# Designing a minibinder against an Actinoplanes MarR family regulator

Target, a DNA-binding MarR family transcriptional regulator from Actinoplanes (possibly one domain of it): MDSLALENQVCFALTVATRHVVGLYRPLLAEVNLTHPQYLVLVALWQHGPLSVRRLGDLLHLDSGTLSPLVKRLEAAHYLRRERDPADERKVIITVTSEGEALRRRVEPMSSAAREHLGLSAEDTEQLQAVLSKLTAVSRFD

Starting design, a helical minibinder of 73 residues: SEPSPSEEDAQRVLDELEEYLFFMAYDGDGSPEIFEALSDAINRFPDAGGSDEEALEALIEAYEAVKSALDSQ

Modelled complex:
Amino acid sequence: MDSLALENQVCFALTVATRHVVGLYRPLLAEVNLTHPQYLVLVALWQHGPLSVRRLGDLLHLDSGTLSPLVKRLEAAHYLRRERDPADERKVIITVTSEGEALRRRVEPMSSAAREHLGLSAEDTEQLQAVLSKLTAVSRFD
Amino acid sequence: SEPSPSEEDAQRVLDELEEYLFFMAYDGDGSPEIFEALSDAINRFPDAGGSDEEALEALIEAYEAVKSALDSQ
Repeated sequence: MDSLALENQVCFALTVATRHVVGLYRPLLAEVNLTHPQYLVLVALWQHGPLSVRRLGDLLHLDSGTLSPLVKRLEAAHYLRRERDPADERKVIITVTSEGEALRRRVEPMSSAAREHLGLSAEDTEQLQAVLSKLTAVSRFD
Repeated sequence: SEPSPSEEDAQRVLDELEEYLFFMAYDGDGSPEIFEALSDAINRFPDAGGSDEEALEALIEAYEAVKSALDSQ
């Protein structure tokens, strides 16, 4: 394998694939006035229930600087609420509202359709996830 | 009711800046100053229905703050 061949450039391949997949979701999400990052925040909350900001950040690989504006805009749209943890005022808990749960029902068929359009088998998905997990576990060079 | 043209433009730019912030968060090589300026600019966008002019002015300030941070690199 030629390490300098374009088709062997992992970063480029991932960038192209991400652009295509995000592009598939974007028109569907536009019908419900969501950006892709906002959609991911909601997916995490729909899956895990109420989360601290730190836990949400861990799940999404995002820090507070990126999460704050996303959460704020979703709260302004009434899909989630932020509350300080009574036991620790430095800890913010994020909860999906009844409006956010209703949005889940509108979004779920769209997400299912997009996944089917990608055409990945269960085996393809499993293999992809395993490889991607290896990439995300790699430590940065110092 | 449908938002005014000014609101649609402001919302579209805000969505673009948010997606830019999102990609910077995963890039890992971005300047912390640019990242914070972008986050602060988006957070300063008013939540409530201020006038269309107020929303647009806030968004222009947000755009200029991000641009200024990028230029200082």

The site on the target is mostly helical. It takes in Thr35 through Leu40, a stretch from Leu60 to Leu62 that runs from a helix into a loop, and the helix from Gly65 to Ala76, which carries the basic residues Lys72 and Arg73.

All structures and outcomes here come from computation, and none has been measured at the bench. Each step makes one or more replacements in the current lead, the best design up to that point, and is compared with it. The first lead is the starting design, which has no reliably predicted position on the target.

## Binder helices 1 and 2

Step 1 combines D15L in helix 1 with F35I in helix 2, and computed binding goes down. One replacement trades a carboxylate for a hydrophobic group, and the other trades an aromatic ring for a branched aliphatic chain. Neither the variant nor the lead docks convincingly, so there are no contacts to explain the loss. Both replacements are dropped.

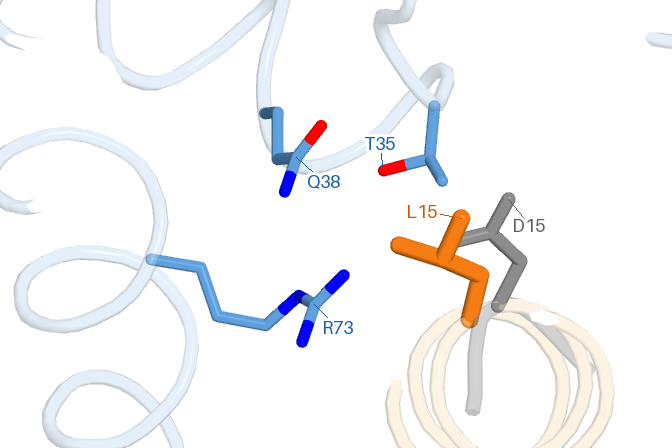
D15L near target Thr35, Gln38 and Arg73, with the old side chain in gray, the new one in orange and target residues in blue. The close-ups each come from a single predicted structure, whose polar contacts are dashed; the text counts only contacts that most of the models share.

Step 2 makes Y26I in helix 1, and predicted binding stays about level. Isoleucine lacks the ring and hydroxyl of tyrosine, but with the binder's placement still uncertain, this says little about what the position needs. Tyr26 stays.

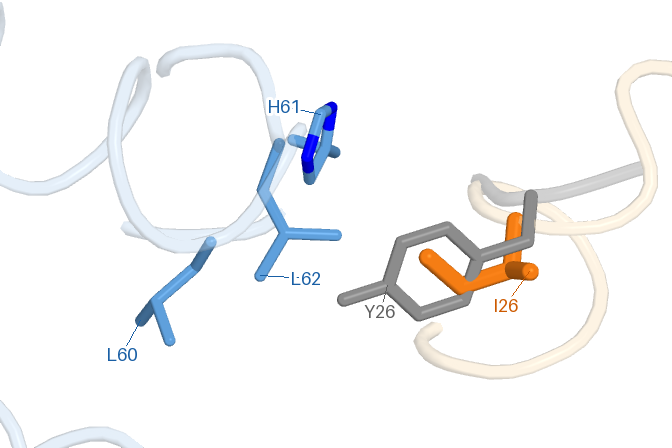
Y26I beside target Leu60, His61 and Leu62.

Step 3 pairs L14E with I34L and scores below the starting design. It puts a negative charge on helix 1 and moves a side-chain branch point on helix 2. Again the model offers no dependable complex from which to read a cause, and the starting design remains the lead.

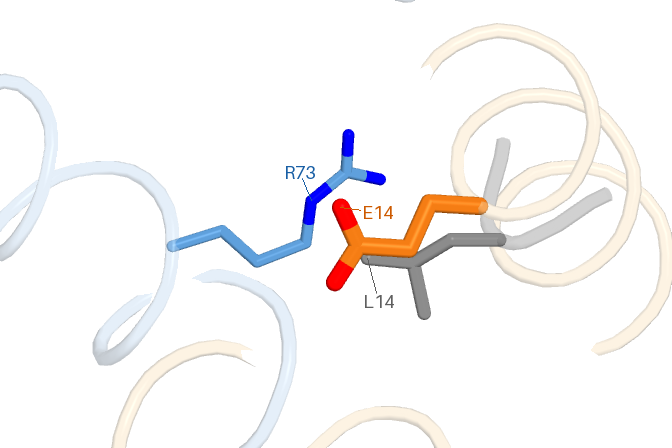
L14E with target Arg73.

## The target's Ser68 to Arg73 helix and the Gln38 patch

Step 4 brings N43E and P46V into helix 2, for a predicted gain. The binder now takes up a well-defined position. Its Glu43 hydrogen bonds to target Ser68, forms a salt bridge with Lys72 and lies against Pro69, while its Val46 rests on Lys72 and Arg73.

Glutamate plausibly suits this spot because it is longer than asparagine and offers a charge opposite to the lysine's. Valine can cover the aliphatic stems of the basic residues, and it restores a backbone NH that proline denies a helix. The share due to each is unknown, and both pass into the new lead.

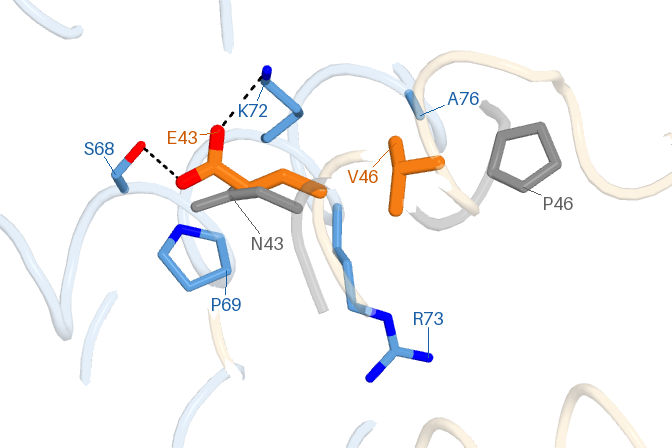
N43E and P46V against target Ser68, Pro69, Lys72, Arg73 and Ala76.

Step 5 tries E18P with E43D, and computed binding drops sharply. In the current lead, binder Glu18 hydrogen bonds to target Thr35 and Gln38, touches Leu70 and forms a salt bridge with Arg73. Proline cannot supply those polar contacts and may distort helix 1. Aspartate keeps the charge at position 43 but may be too short to span Ser68 and Lys72. The variant has no settled placement and is discarded.

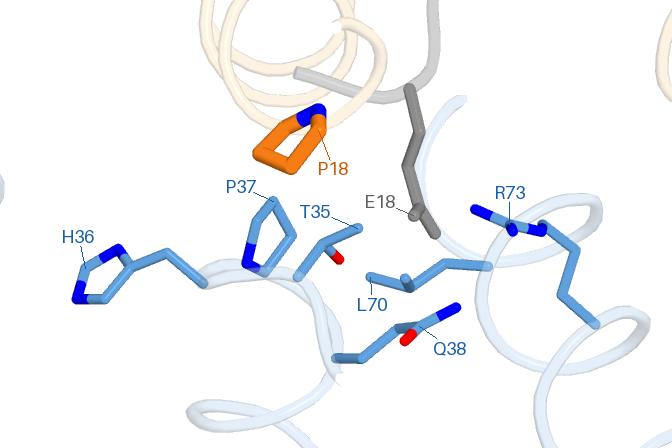
E18P, overlaid on the earlier design's pose, near target Thr35, Pro37, Gln38, Leu70 and Arg73.

Step 6 joins S39P to E43A and is predicted to diminish binding. Binder Ser39 makes a hydrogen bond to the backbone of target Gly65 in the lead. Proline removes its hydroxyl and probably strains helix 2, while alanine gives up the carboxylate that meets Ser68 and Lys72. Either could explain why the docking becomes uncertain, and neither is kept.

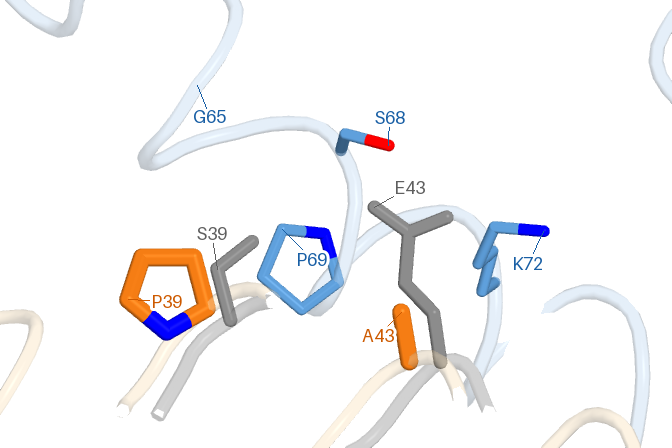
E43A and S39P facing target Gly65, Ser68, Pro69 and Lys72.

Step 7 makes E18L, Y26F and E43K together, with a large predicted loss. Leucine cannot pair with target Arg73, and lysine at position 43 would face the like charge of target Lys72. Phenylalanine lacks the hydroxyl of binder Tyr26, which in the lead sits against target His61 and Leu62 and hydrogen bonds to the Leu60 backbone. With polar contacts undermined across the site, no reliable complex emerges, and the step 4 design stays in front.

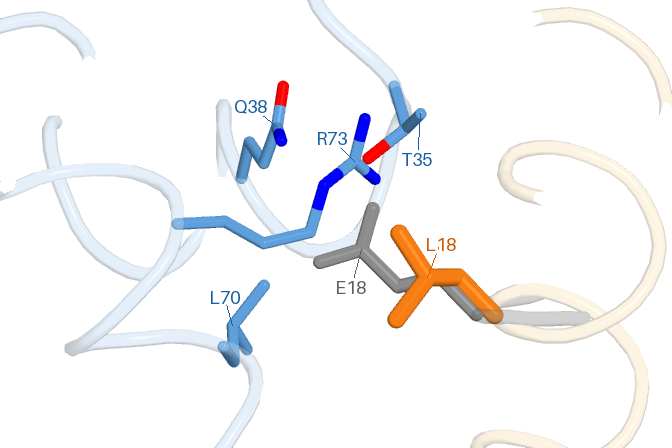
E18L, superimposed on the earlier design's pose, among target Thr35, Gln38, Leu70 and Arg73.

## The surface around target Pro37 and its polar neighbors

Step 8 makes F22V in helix 1, and computed binding goes up. The phenylalanine lay against target Pro37, Leu40 and Leu62. Valine keeps Pro37, gives up those leucines and reaches Leu70, while binder Leu21 comes into contact with target Pro69. A likely reading is that a compact hydrophobic side chain lets helix 1 settle more comfortably than a bulky ring does. The gain belongs to this replacement alone, and Val22 joins the lead.

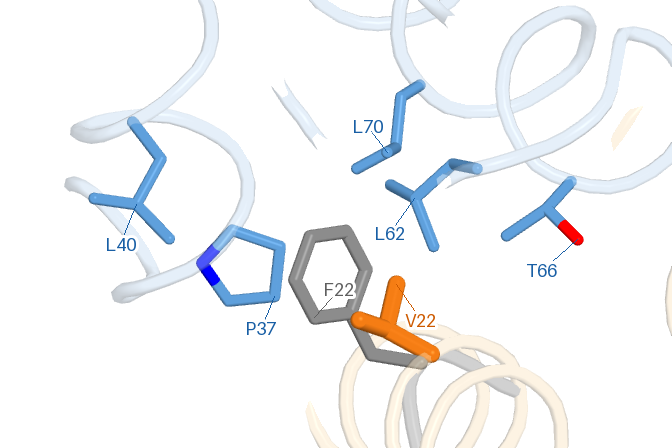
F22V amid target Pro37, Leu40, Leu62, Thr66 and Leu70.

Step 9 couples E18L with D47Q and scores far below the current lead. Leucine again removes the binder's polar links to target Thr35, Gln38 and Arg73. On helix 2, neutral glutamine cannot reproduce the salt bridge from binder Asp47 to target Lys72. The binder loses its defined position, plausibly because both helices give up a charge partner, and the pair is rejected.

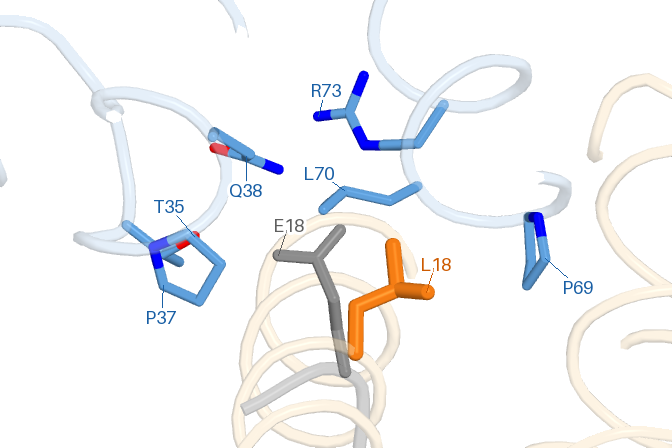
E18L with target Thr35, Pro37, Gln38, Pro69, Leu70 and Arg73.

Step 10 alters helix 2 with F35D, E43L and D47E, and predicted binding falls steeply. Binder Phe35 covers target Gly65 and Thr66 in the lead, a job for which a small charged residue seems poorly suited. Leucine at position 43 can neither hydrogen bond to target Ser68 nor pair with Lys72. D47E preserves the charge, but its own effect is hidden in a variant that cannot be placed with confidence. None is carried forward.

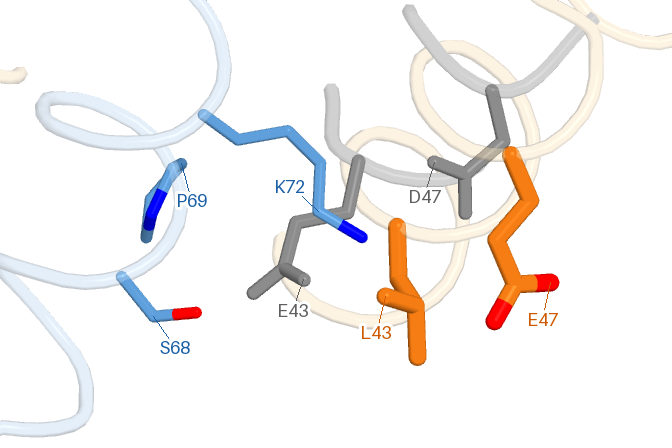
E43L and D47E, laid onto the earlier design's pose, beside target Ser68, Pro69 and Lys72.

Step 11 introduces E18Q, E19R and I42Y, and the result is a large predicted loss. Glutamine at position 18 can still hydrogen bond, but it has no charge to offer target Arg73. Binder Glu19 lies against target Thr35 and Pro37, where arginine reverses the charge and adds length. Binder Ile42 rests on target Pro69 and Arg73, and tyrosine may crowd that spot. These possibilities cannot be separated, and the model finds no trustworthy docking. The step 8 design remains the lead.

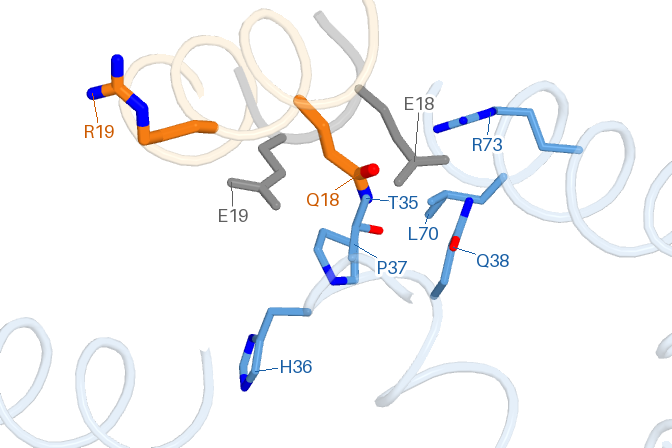
E18Q and E19R, overlaid on the earlier design's pose, near target Thr35, His36, Pro37, Gln38 and Arg73.

## The Leu60 to Leu62 stretch and the Arg73 edge

Step 12 combines Y26W, I60V and E64R and is predicted to boost binding. Like the tyrosine before it, binder Trp26 lies against target His61 and Leu62 and hydrogen bonds to the Leu60 backbone. Its larger ring system also reaches target Leu40, although binder Leu21 slips away from Pro69.

Binder positions 60 and 64, on helix 3, make no lasting contact with the target before or after. Tryptophan is therefore the most visible explanation, but an indirect effect from helix 3 cannot be excluded. All three replacements enter the lead.

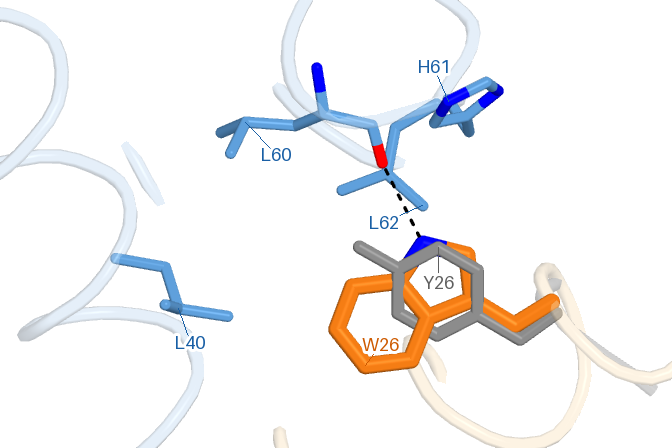
Y26W against target Leu40, Leu60, His61 and Leu62.

Step 13 makes Q11N in helix 1, with no appreciable change in computed binding. Glutamine only grazes target Arg73, and the shorter asparagine does the same. The position appears peripheral enough to accept either amide, and Gln11 is retained.

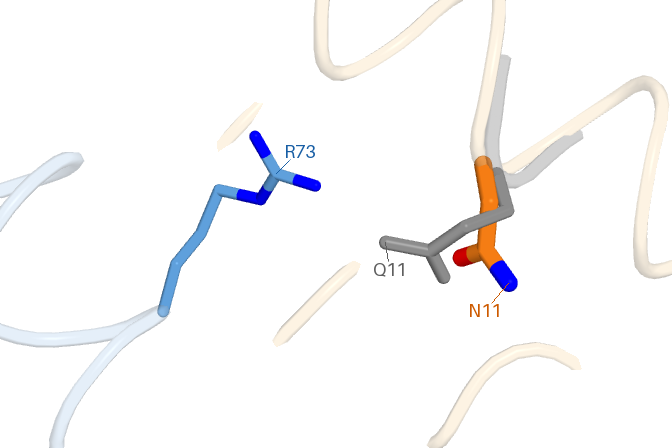
Q11N next to target Arg73.

Step 14 groups Q11V, L21E and F35L, and scores far below the current lead. There, binder Gln11 just brushes target Arg73, Leu21 lightly touches Thr66 and Pro69, and Phe35 rests on Thr66. Such modest contacts do not readily explain why the variant loses its defined placement. Glutamate at position 21 may put a charge in a sheltered spot, or the replacements may disturb the binder's own packing. They are set aside.

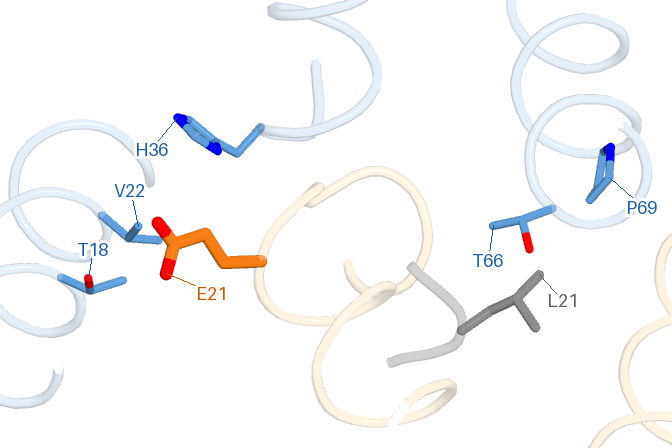
L21E, superimposed on the earlier design's pose, with target Thr18, Val22, His36, Thr66 and Pro69.

Step 15 makes W26F, and computed binding goes down. Phenylalanine still meets target His61 and Leu62, but it loses both the Leu40 contact and the hydrogen bond to the Leu60 backbone. Nearby, binder Leu21 regains target Pro69, while binder Val22 loses a contact with Leu62 that it has in the lead. This single replacement suggests that, in the docked binder, a ring alone is not enough and that the indole's size, its NH donor or both matter. Trp26 stays.

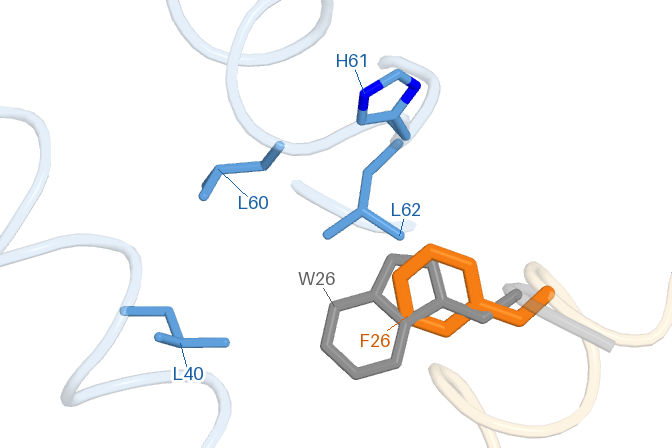
W26F beside target Leu40, Leu60, His61 and Leu62.

Step 16 pairs A10I with L14Q in helix 1, for a predicted gain. Binder Leu14 simply lay against target Arg73, whereas Gln14 keeps that packing and adds a hydrogen bond, as suits an amide beside a guanidinium group. Position 10 stays clear of the target with either residue, so any contribution from isoleucine is probably indirect.

The new hydrogen bond is a plausible cause, though it is not tested alone. Glutamate at position 14 was part of the loss in step 3, but that came with a different partner replacement and before the binder had a defined position. Ile10 and Gln14 are both kept.

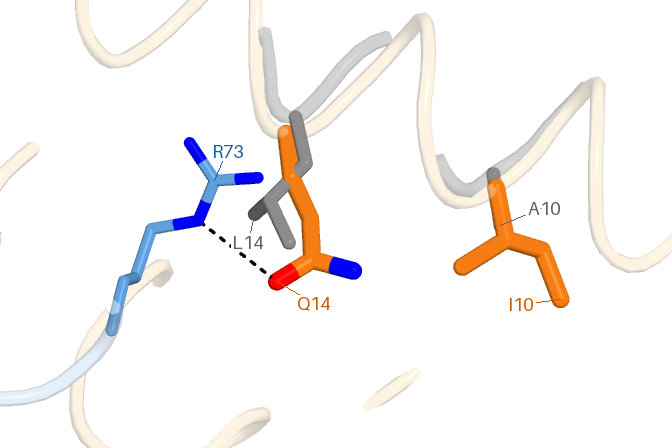
L14Q and A10I with target Arg73.

## The whole interface

The best design overall is the one from step 16: SEPSPSEEDIQRVQDELEEYLVFMAWDGDGSPEIFEALSDAIERFVDAGGSDEEALEALVEAYRAVKSALDSQ

It carries A10I, L14Q, F22V, Y26W, N43E, P46V, I60V and E64R. It scores far above the starting design, and its interface is predicted with confidence.

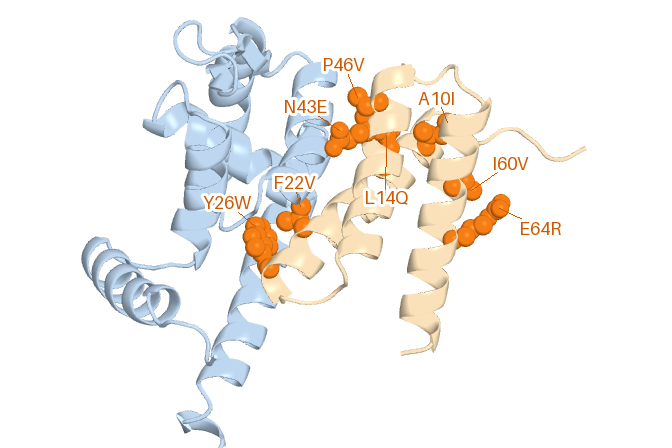
The whole final complex, with the target in pale blue, the binder in pale orange and side chains that differ from the start as orange spheres.

## What this target wants from a binder

The predictions favor acidic side chains facing the target's Lys72 and Arg73. On binder helix 1, Glu18 pairs with Arg73 and hydrogen bonds to Thr35 and Gln38, supported by a salt bridge from Asp15 and a hydrogen bond from Gln14, both to Arg73. On helix 2, Glu43 and Asp47 pair with Lys72, Glu43 also bonds to Ser68, and the small polar Ser39 reaches the Gly65 backbone. Every variant that replaces Glu18 or Glu43 loses predicted binding, although each also carries other replacements.

The models also favor hydrophobic side chains sized to their spots. Compact valine at binder position 22 fits against target Pro37, while position 26 prefers a large aromatic with a hydrogen bond donor, covering Leu40, His61 and Leu62 and bonding to the Leu60 backbone. Binder Leu21 and Ala25 rest on target Thr66, Ile42 on Pro69 and Arg73, and Val46 on Lys72.

The clearest things to avoid, by these predictions, are phenylalanine at binder positions 22 and 26. With less certainty, the results also argue against neutralizing, shortening or reversing the key glutamates, placing proline within the contact helices, and putting acidic residues at positions 21 and 35.